# Side-chain swaps in a nanobody against a streptococcal DUF5082 protein

The target is a DUF5082 domain-containing protein from Streptococcus: MGKAAIQAQINAKRGELIVLNGKISELTACLNALTAFSTDIEYVLKSHEHIKATYHLAGTPYLNETNNEEDIIKQAERSLSEKKDEVVRKLSLKIVELEGQKLAIGTAITILEMSKSMTKEA

The starting nanobody, numbered sequentially along its chain, is: QLQLVESGGGLVQPGGSLRLSCAASGFTFSDYGMAWVRQPHGKGLEYIATITKTGVYQYYSDSVKGRFTISRDNAKNTLYLQMNSLKPEDTAMYYCARLDHDGNNFSLYKGQGTQVTVSS

The two are predicted to dock like this:
């Protein structure tokens, strides 16, 4: 195989690397944003607990209704947290997979570069 | 300094199996992806397989897919290649390799190799 044909294969594989780097960058940005995510429901719960502690609201009918609302909100938080954790896990695995593809393509490029430097012109 | 020492090569009949080992030293093995490459006599280097630093993902050339298995043991700083259903065309010097990259610049560090000969 001549030097020009080897270089064409290198160029094609470097193009694949550019696409992979772009995908990894996008997924990493998504992972970072998702990791920083906090639910609006959690802020409401914390504010409610603060109001109860600050104003000493302890009447039995008020407390019973407040406890029911807190239970519903905590169930929603748990569901949201579980979905967040699932997406974070899947996203992390995909990034590791793409990094592995980069490694395989980089290995192939390195071998092609070595082959090109050893090729004699006729 | 950085050392990659391959072993386990030898003479085997067609259809046979061999397991190659590569002992790594002089660097933090678990920080790097690793590869196997081979060189048939009088020919250029050929890509065989790549494994990620954790070992979770493996990649193979079409010529060996389904017959060869790359694996690693990061506790022992060792890379492996299980070769099954060997053919005469698998005869080559086999090298363990570490791939370094810095952005788009790649370099390959390979050991001295171990000879595999598949012959009747």
């Amino acid at each position: 195989m001549g030097k020009a044909a080897i270089q064409a294969q290198i160029n094609a594989k470097r193009g694949e690397l550019i696409v992979l780097n772009g995908k990894i960058s996008e997924l990493t940005a998504c992972l970072n944003a998702l990791t920083a995510f906090s639910t609006d429901i959690e802020y409401v719960l914390k504010s409610h607990e603060h109001i109860k502690a600050t104003y000493h609201l302890a009447g039995t009918p008020y407390l019973n209704e407040t406890n029911n609302e807190e239970d519903i909100i905590k169930q929603a938080e748990r569901s949201l947290s579980e979905k967040k954790d699932e997406v974070v896990r899947k996203l992390s695995l995909k990034i590791v997979e793409l990094e592995g593809q980069k490694l395989a393509i980089g290995t192939a490029i390195t071998i092609l570069e070595m082959s090109k430097s050893m090729t004699k012109e006729a | 300094q950085l050392q990659l020492v391959e072993s386990g090569g030898g003479l085997v009949q067609p259809g046979g199996s061999l397991r190659l080992s590569c002992a790594a030293s002089g660097f933090t093995f678990s920080d790097y992806g690793m590869a196997w490459v081979r060189q048939p006599h009088g020919k250029g280097l050929e890509y065989i397989a790549t494994i990620t630093k954790t070992g979770v993902y493996q990649y193979y050339s079409d010529s060996v897919k389904g017959r060869f298995t790359i694996s690693r043991d990061n506790a022992k700083n060792t890379l492996y290649l299980q070769m099954n259903s060997l053919k005469p065309e698998d005869t080559a010097m086999y090298y363990c390799a570490r791939l370094d990259h810095d952005g788009n610049n790649f370099s390959l560090y390979k050991g001295q190799g171990t000879q595999v000969t598949v012959s009747s």

All structures and outcomes described here are computed predictions, and none has been measured.

## T50E, Y57D, F106M and L108G

The first mutant swaps T to E at position 50, Y to D at 57, F to M at 106 and L to G at 108, and predicted affinity falls. Originally, binder T50 rests against target L103 and A104, and binder Y57 covers target V96 and E97. Binder F106 meets target L17 and G106, while binder L108 touches target T110.

The mutant cannot be placed reliably. Adding charges and removing bulk plausibly suits these largely nonpolar contacts poorly. The starting design remains the template, the best design so far, on which each new mutant is built.

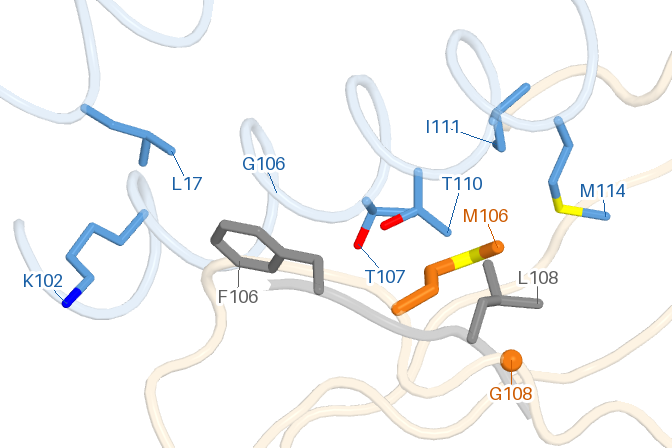
F106M and L108G are overlaid on the earlier pose near target L17, G106 and T110, with old side chains gray, new ones orange and target residues blue. Only one of the repeated predictions is pictured each time, with dashes for its possible hydrogen bonds; some don't hold up in repeat predictions, and the text doesn't count them.

## F106Y

Swapping F to Y at position 106 leaves predicted affinity about the same. The ring stays against target G106 but trades target L17 for L103. Its backbone gains a hydrogen bond to target T110, while the backbone of binder N104 loses its bond to target R14. These changes may offset each other, and the template keeps F106.

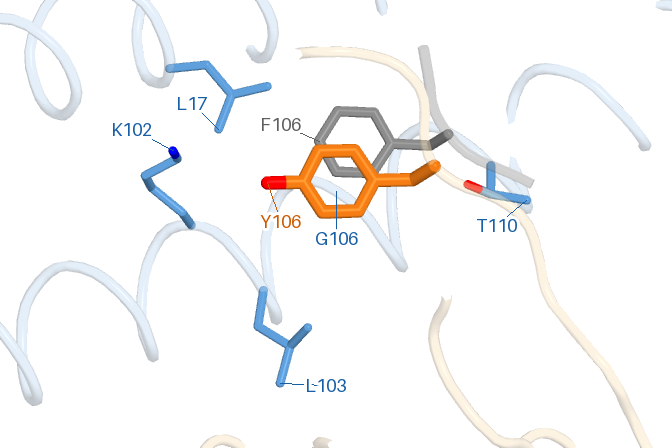
F106Y is shown with target L17, K102, L103, G106 and T110.

## L99D and N104D

The combination of L to D at position 99 and N to D at 104 is favored by the calculation. Binder L99 lay against target L103, G106 and T107; aspartate keeps the L103 contact and hydrogen-bonds to T107. Binder D104 gives up the backbone bond to target R14, but touches target L17, hydrogen-bonds to N21 and forms a salt bridge with K102. Binder H101 also gains contacts.

Pairing carboxylates with hydrogen-bond donors and a positive charge probably helps, though neither swap is tested alone. Both enter the template.

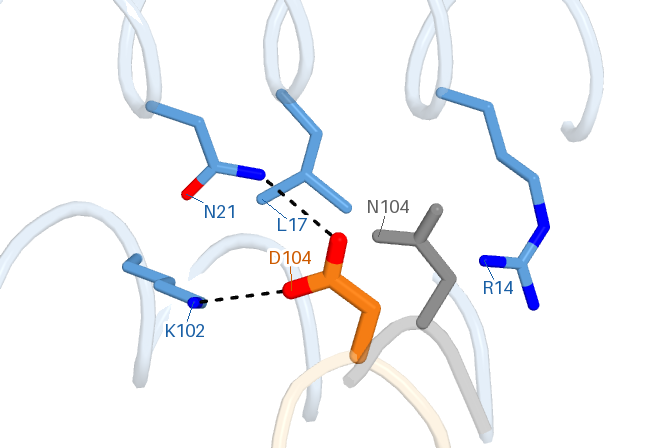
N104D is shown with target R14, L17, N21 and K102.

## D99T

With D to T at position 99, predicted affinity rises. Threonine fits against target L103 and T107 without the hydrogen bond that aspartate made. Binder Y47 gains contact with target A108 and I111, although binder H101 loses its hold on target G106 and T107. A small, neutral side chain may be easier to bury here than a carboxylate. T99 is carried forward.

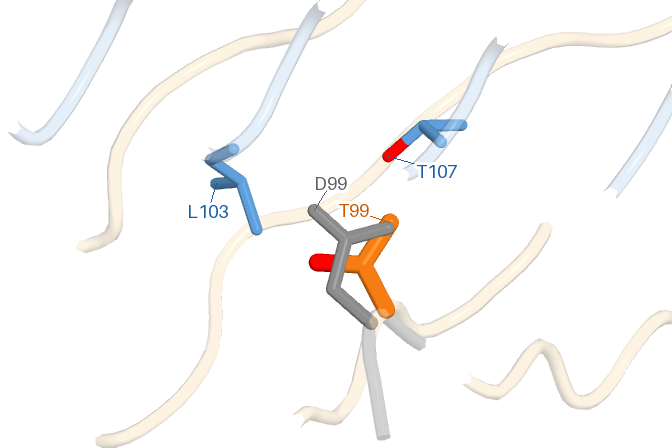
D99T appears beside target L103 and T107.

## T50S

The mutant with T to S at position 50 is expected to be a weaker binder. Threonine sits against target L103 and A104, whereas serine only grazes A104. Both carry a hydroxyl, so the methyl group of threonine seems to supply the useful packing. T50 stays.

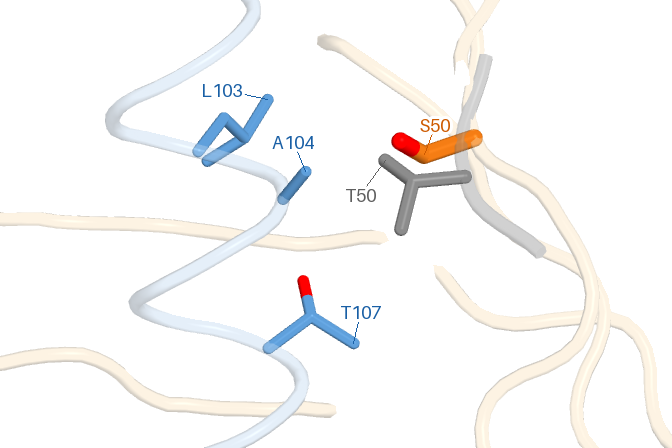
T50S is shown with target L103, A104 and T107.

## Y57G and T99L

Swapping Y to G at position 57 and T to L at 99 is disfavored by the calculation. Glycine loses the tyrosine's contacts with target V96 and E97 and its hydrogen bond to the backbone of target L93. Binder L99 touches target L103 and T107, as threonine does. The missing side chain at 57 is the more visible cost, but leucine may contribute. Neither swap is kept.

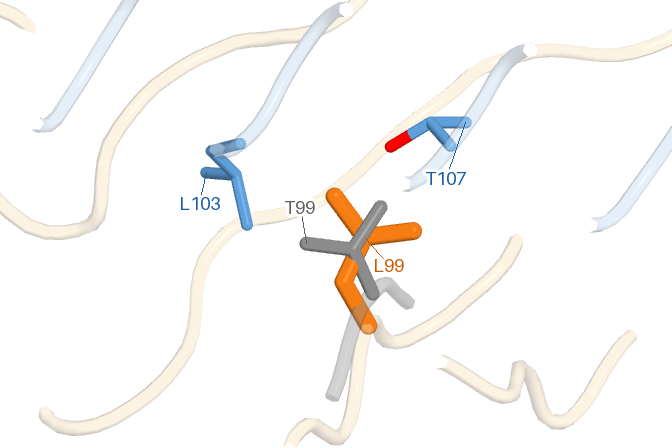
T99L appears beside target L103 and T107.

## D104E

Predicted affinity falls with D to E at position 104. The hydrogen bond to target N21 and the salt bridge with target K102 disappear, and glutamate finds no lasting partner. Because the charge is unchanged, the extra methylene probably puts the carboxylate out of position. The template retains D104.

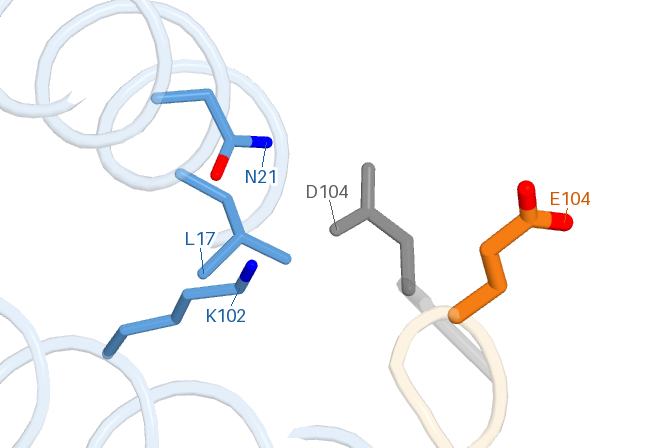
D104E is shown with target L17, N21 and K102.

## Y59R and F106S

Together, Y to R at position 59 and F to S at 106 are expected to give a much weaker binder. Binder Y59 lies over target G100, Q101 and A104 and hydrogen-bonds to the backbone of E97 and Q101; arginine keeps only the A104 contact. Binder S106 still meets target G106 but loses L17 and K102.

Glycines leave shallow patches on a helix that flat rings can cover, which may explain the cost of removing both aromatics. The template is unchanged.

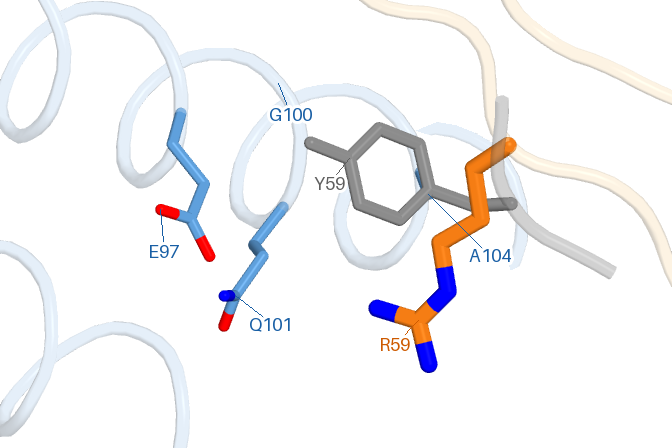
Y59R is shown with target E97, G100, Q101 and A104.

## T50M, Y57E, H101M and F106H

This mutant swaps T to M at position 50, Y to E at 57, H to M at 101 and F to H at 106, and it is strongly disfavored by the calculation. No dependable binding arrangement emerges, so the new contacts are unknown. Methionine may crowd the space that binder T50 fills beside target L103 and A104, and binder E57 may repel target E97. All four swaps are dropped.

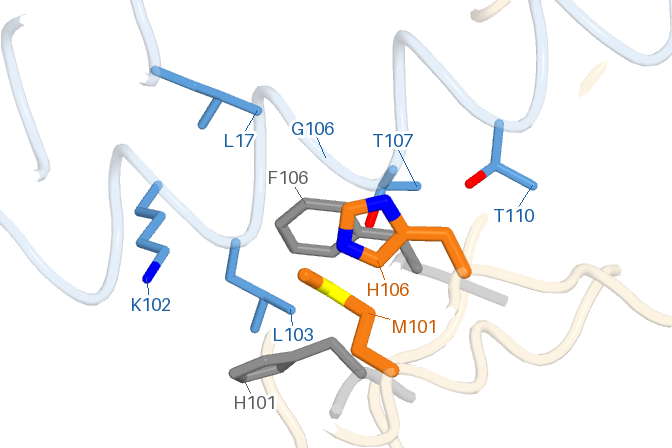
F106H and H101M appear among target L17, K102, L103, G106, T107 and T110.

## G103A

The calculation is essentially indifferent to G to A at position 103. Either residue only brushes target K102, so the added methyl seems to find little to engage. The template keeps glycine.

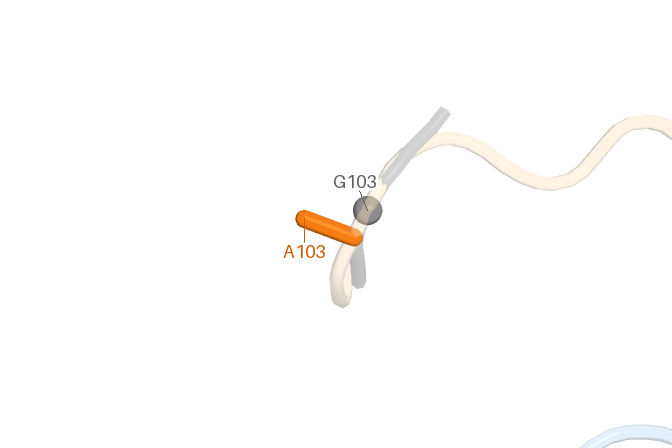
G103A is shown with no target residue near enough to draw.

## L108I

Swapping L to I at position 108 is expected to make a stronger binder. In the template, leucine contacts target I111, whereas isoleucine reaches target T107, T110 and I111. The side chains are isomers, so branching nearer the backbone appears to fit this stretch of helix better. I108 joins the template, although binder T99 loses contact with target L103.

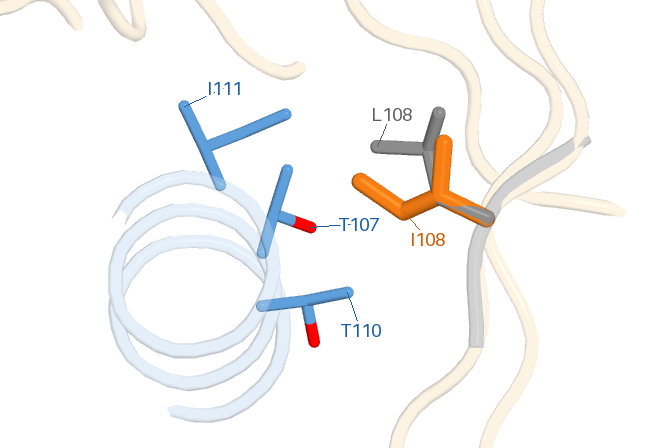
L108I is shown with target T107, T110 and I111.

## A35Y

With A to Y at position 35, predicted affinity falls sharply. Alanine is just within reach of target T107, and the mutant has no reliable modelled pose. There is probably too little room for a ring between the nanobody and the helix. A35 stays.

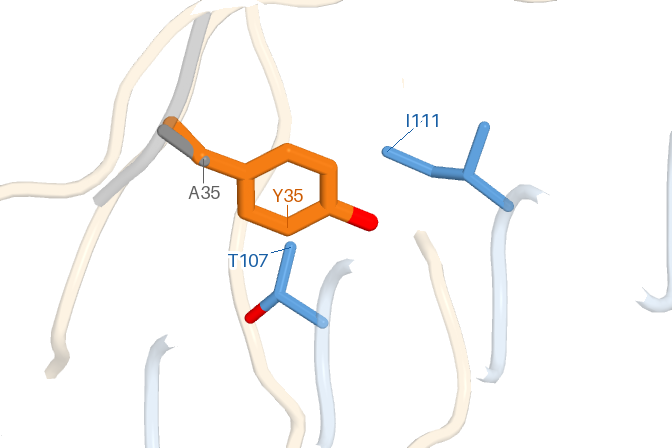
A35Y appears beside target T107 and I111.

## Y57F, Y59I, D104W and F106H

The calculation strongly disfavors the mutant combining Y to F at position 57, Y to I at 59, D to W at 104 and F to H at 106. Binder F57 and I59 still touch the helix but lose the tyrosines' hydrogen bonds to its backbone. Binder W104 merely skims target R14, I18 and N21, with no salt bridge to K102, and binder H106 retains only target G106. Any of these losses could matter, and the template stands.

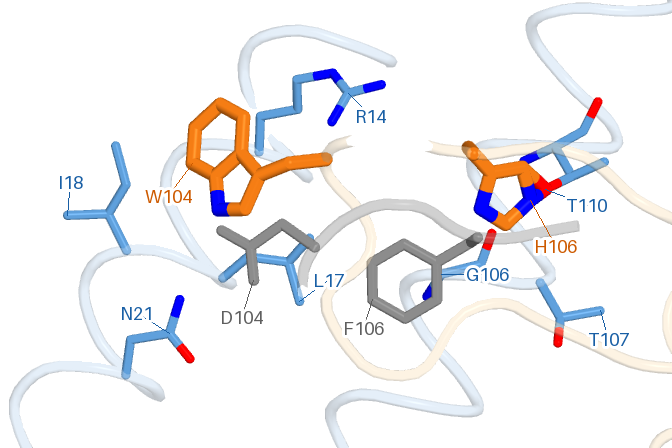
F106H and D104W are shown near target R14, L17, I18, N21 and G106.

## T54S, Y57L, H101E and D104L

This mutant swaps T to S at position 54, Y to L at 57, H to E at 101 and D to L at 104, and predicted affinity rises. Binder L104 gives up the aspartate's polar bonds and nestles against target L17 and N21. The salt bridge with target K102 passes to binder E101, where histidine only grazed target L103. The backbone of binder G103 also bonds to that lysine, and binder T99 now hydrogen-bonds to target T107.

Binder L57 still covers target V96 and E97 without the bond to L93, and position 54 makes no persistent contact before or after. Moving the acid may free position 104 for nonpolar packing, but the swaps are not tested separately. All four are carried forward.

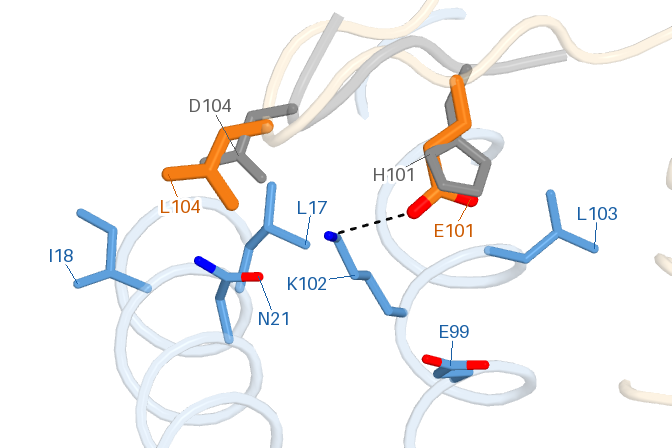
D104L and H101E are shown with target L17, I18, N21, E99, K102 and L103.

## T52R

A much weaker binder is expected from T to R at position 52. Threonine lightly touches target G100 and L103, while the arginine mutant cannot be positioned with confidence. A long, charged side chain may not fit so near the helix. T52 stays.

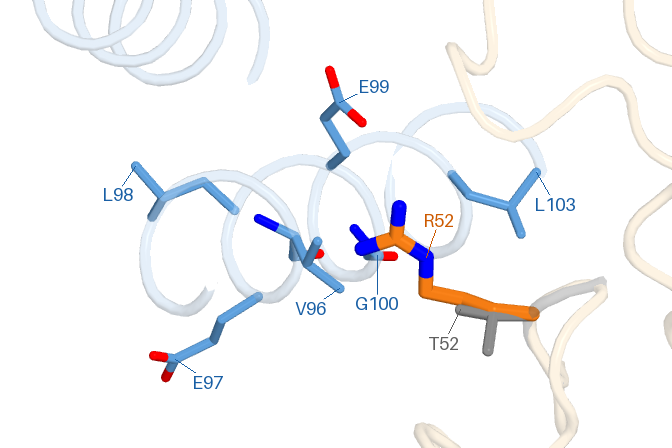
T52R is overlaid on the earlier pose near target V96, E97, G100 and L103.

## What this target wants from a binder

The best design carries T54S, Y57L, L99T, H101E, N104L and L108I. It is predicted to bind far better than the start, through a confidently modelled interface.

Its sequence is: QLQLVESGGGLVQPGGSLRLSCAASGFTFSDYGMAWVRQPHGKGLEYIATITKSGVLQYYSDSVKGRFTISRDNAKNTLYLQMNSLKPEDTAMYYCARTDEDGLNFSIYKGQGTQVTVSS

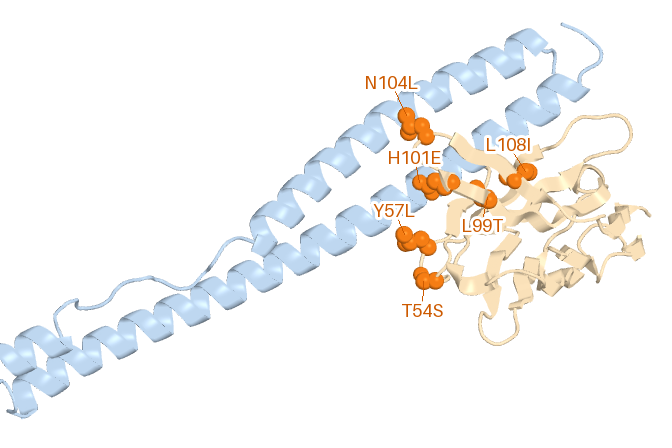
The final complex shows the target in pale blue and the binder in pale orange, with side chains that differ from the start as orange spheres.

The predictions favor close, mostly nonpolar coverage of the target helix from V96 to M118. Binder Y59 and F106 lay rings over target G100 and G106, respectively, and tyrosine also serves at binder position 106. Compact, beta-branched residues suit binder positions 50, 99 and 108. Binder V37, L45 and Y47, which are never varied, cover the stretch from target T107 to M118.

The favored designs also give target K102 an acidic partner, either binder D104 or, in the best combination, E101 with L104 against target L17 and N21. In that combination, leucine suffices at binder position 57.

The predictions disfavor bulky replacements at binder positions 35 and 52, serine at 50 and glutamate at 104. They also disfavor combinations that put glycine or an acid at 57, or that replace both Y59 and F106.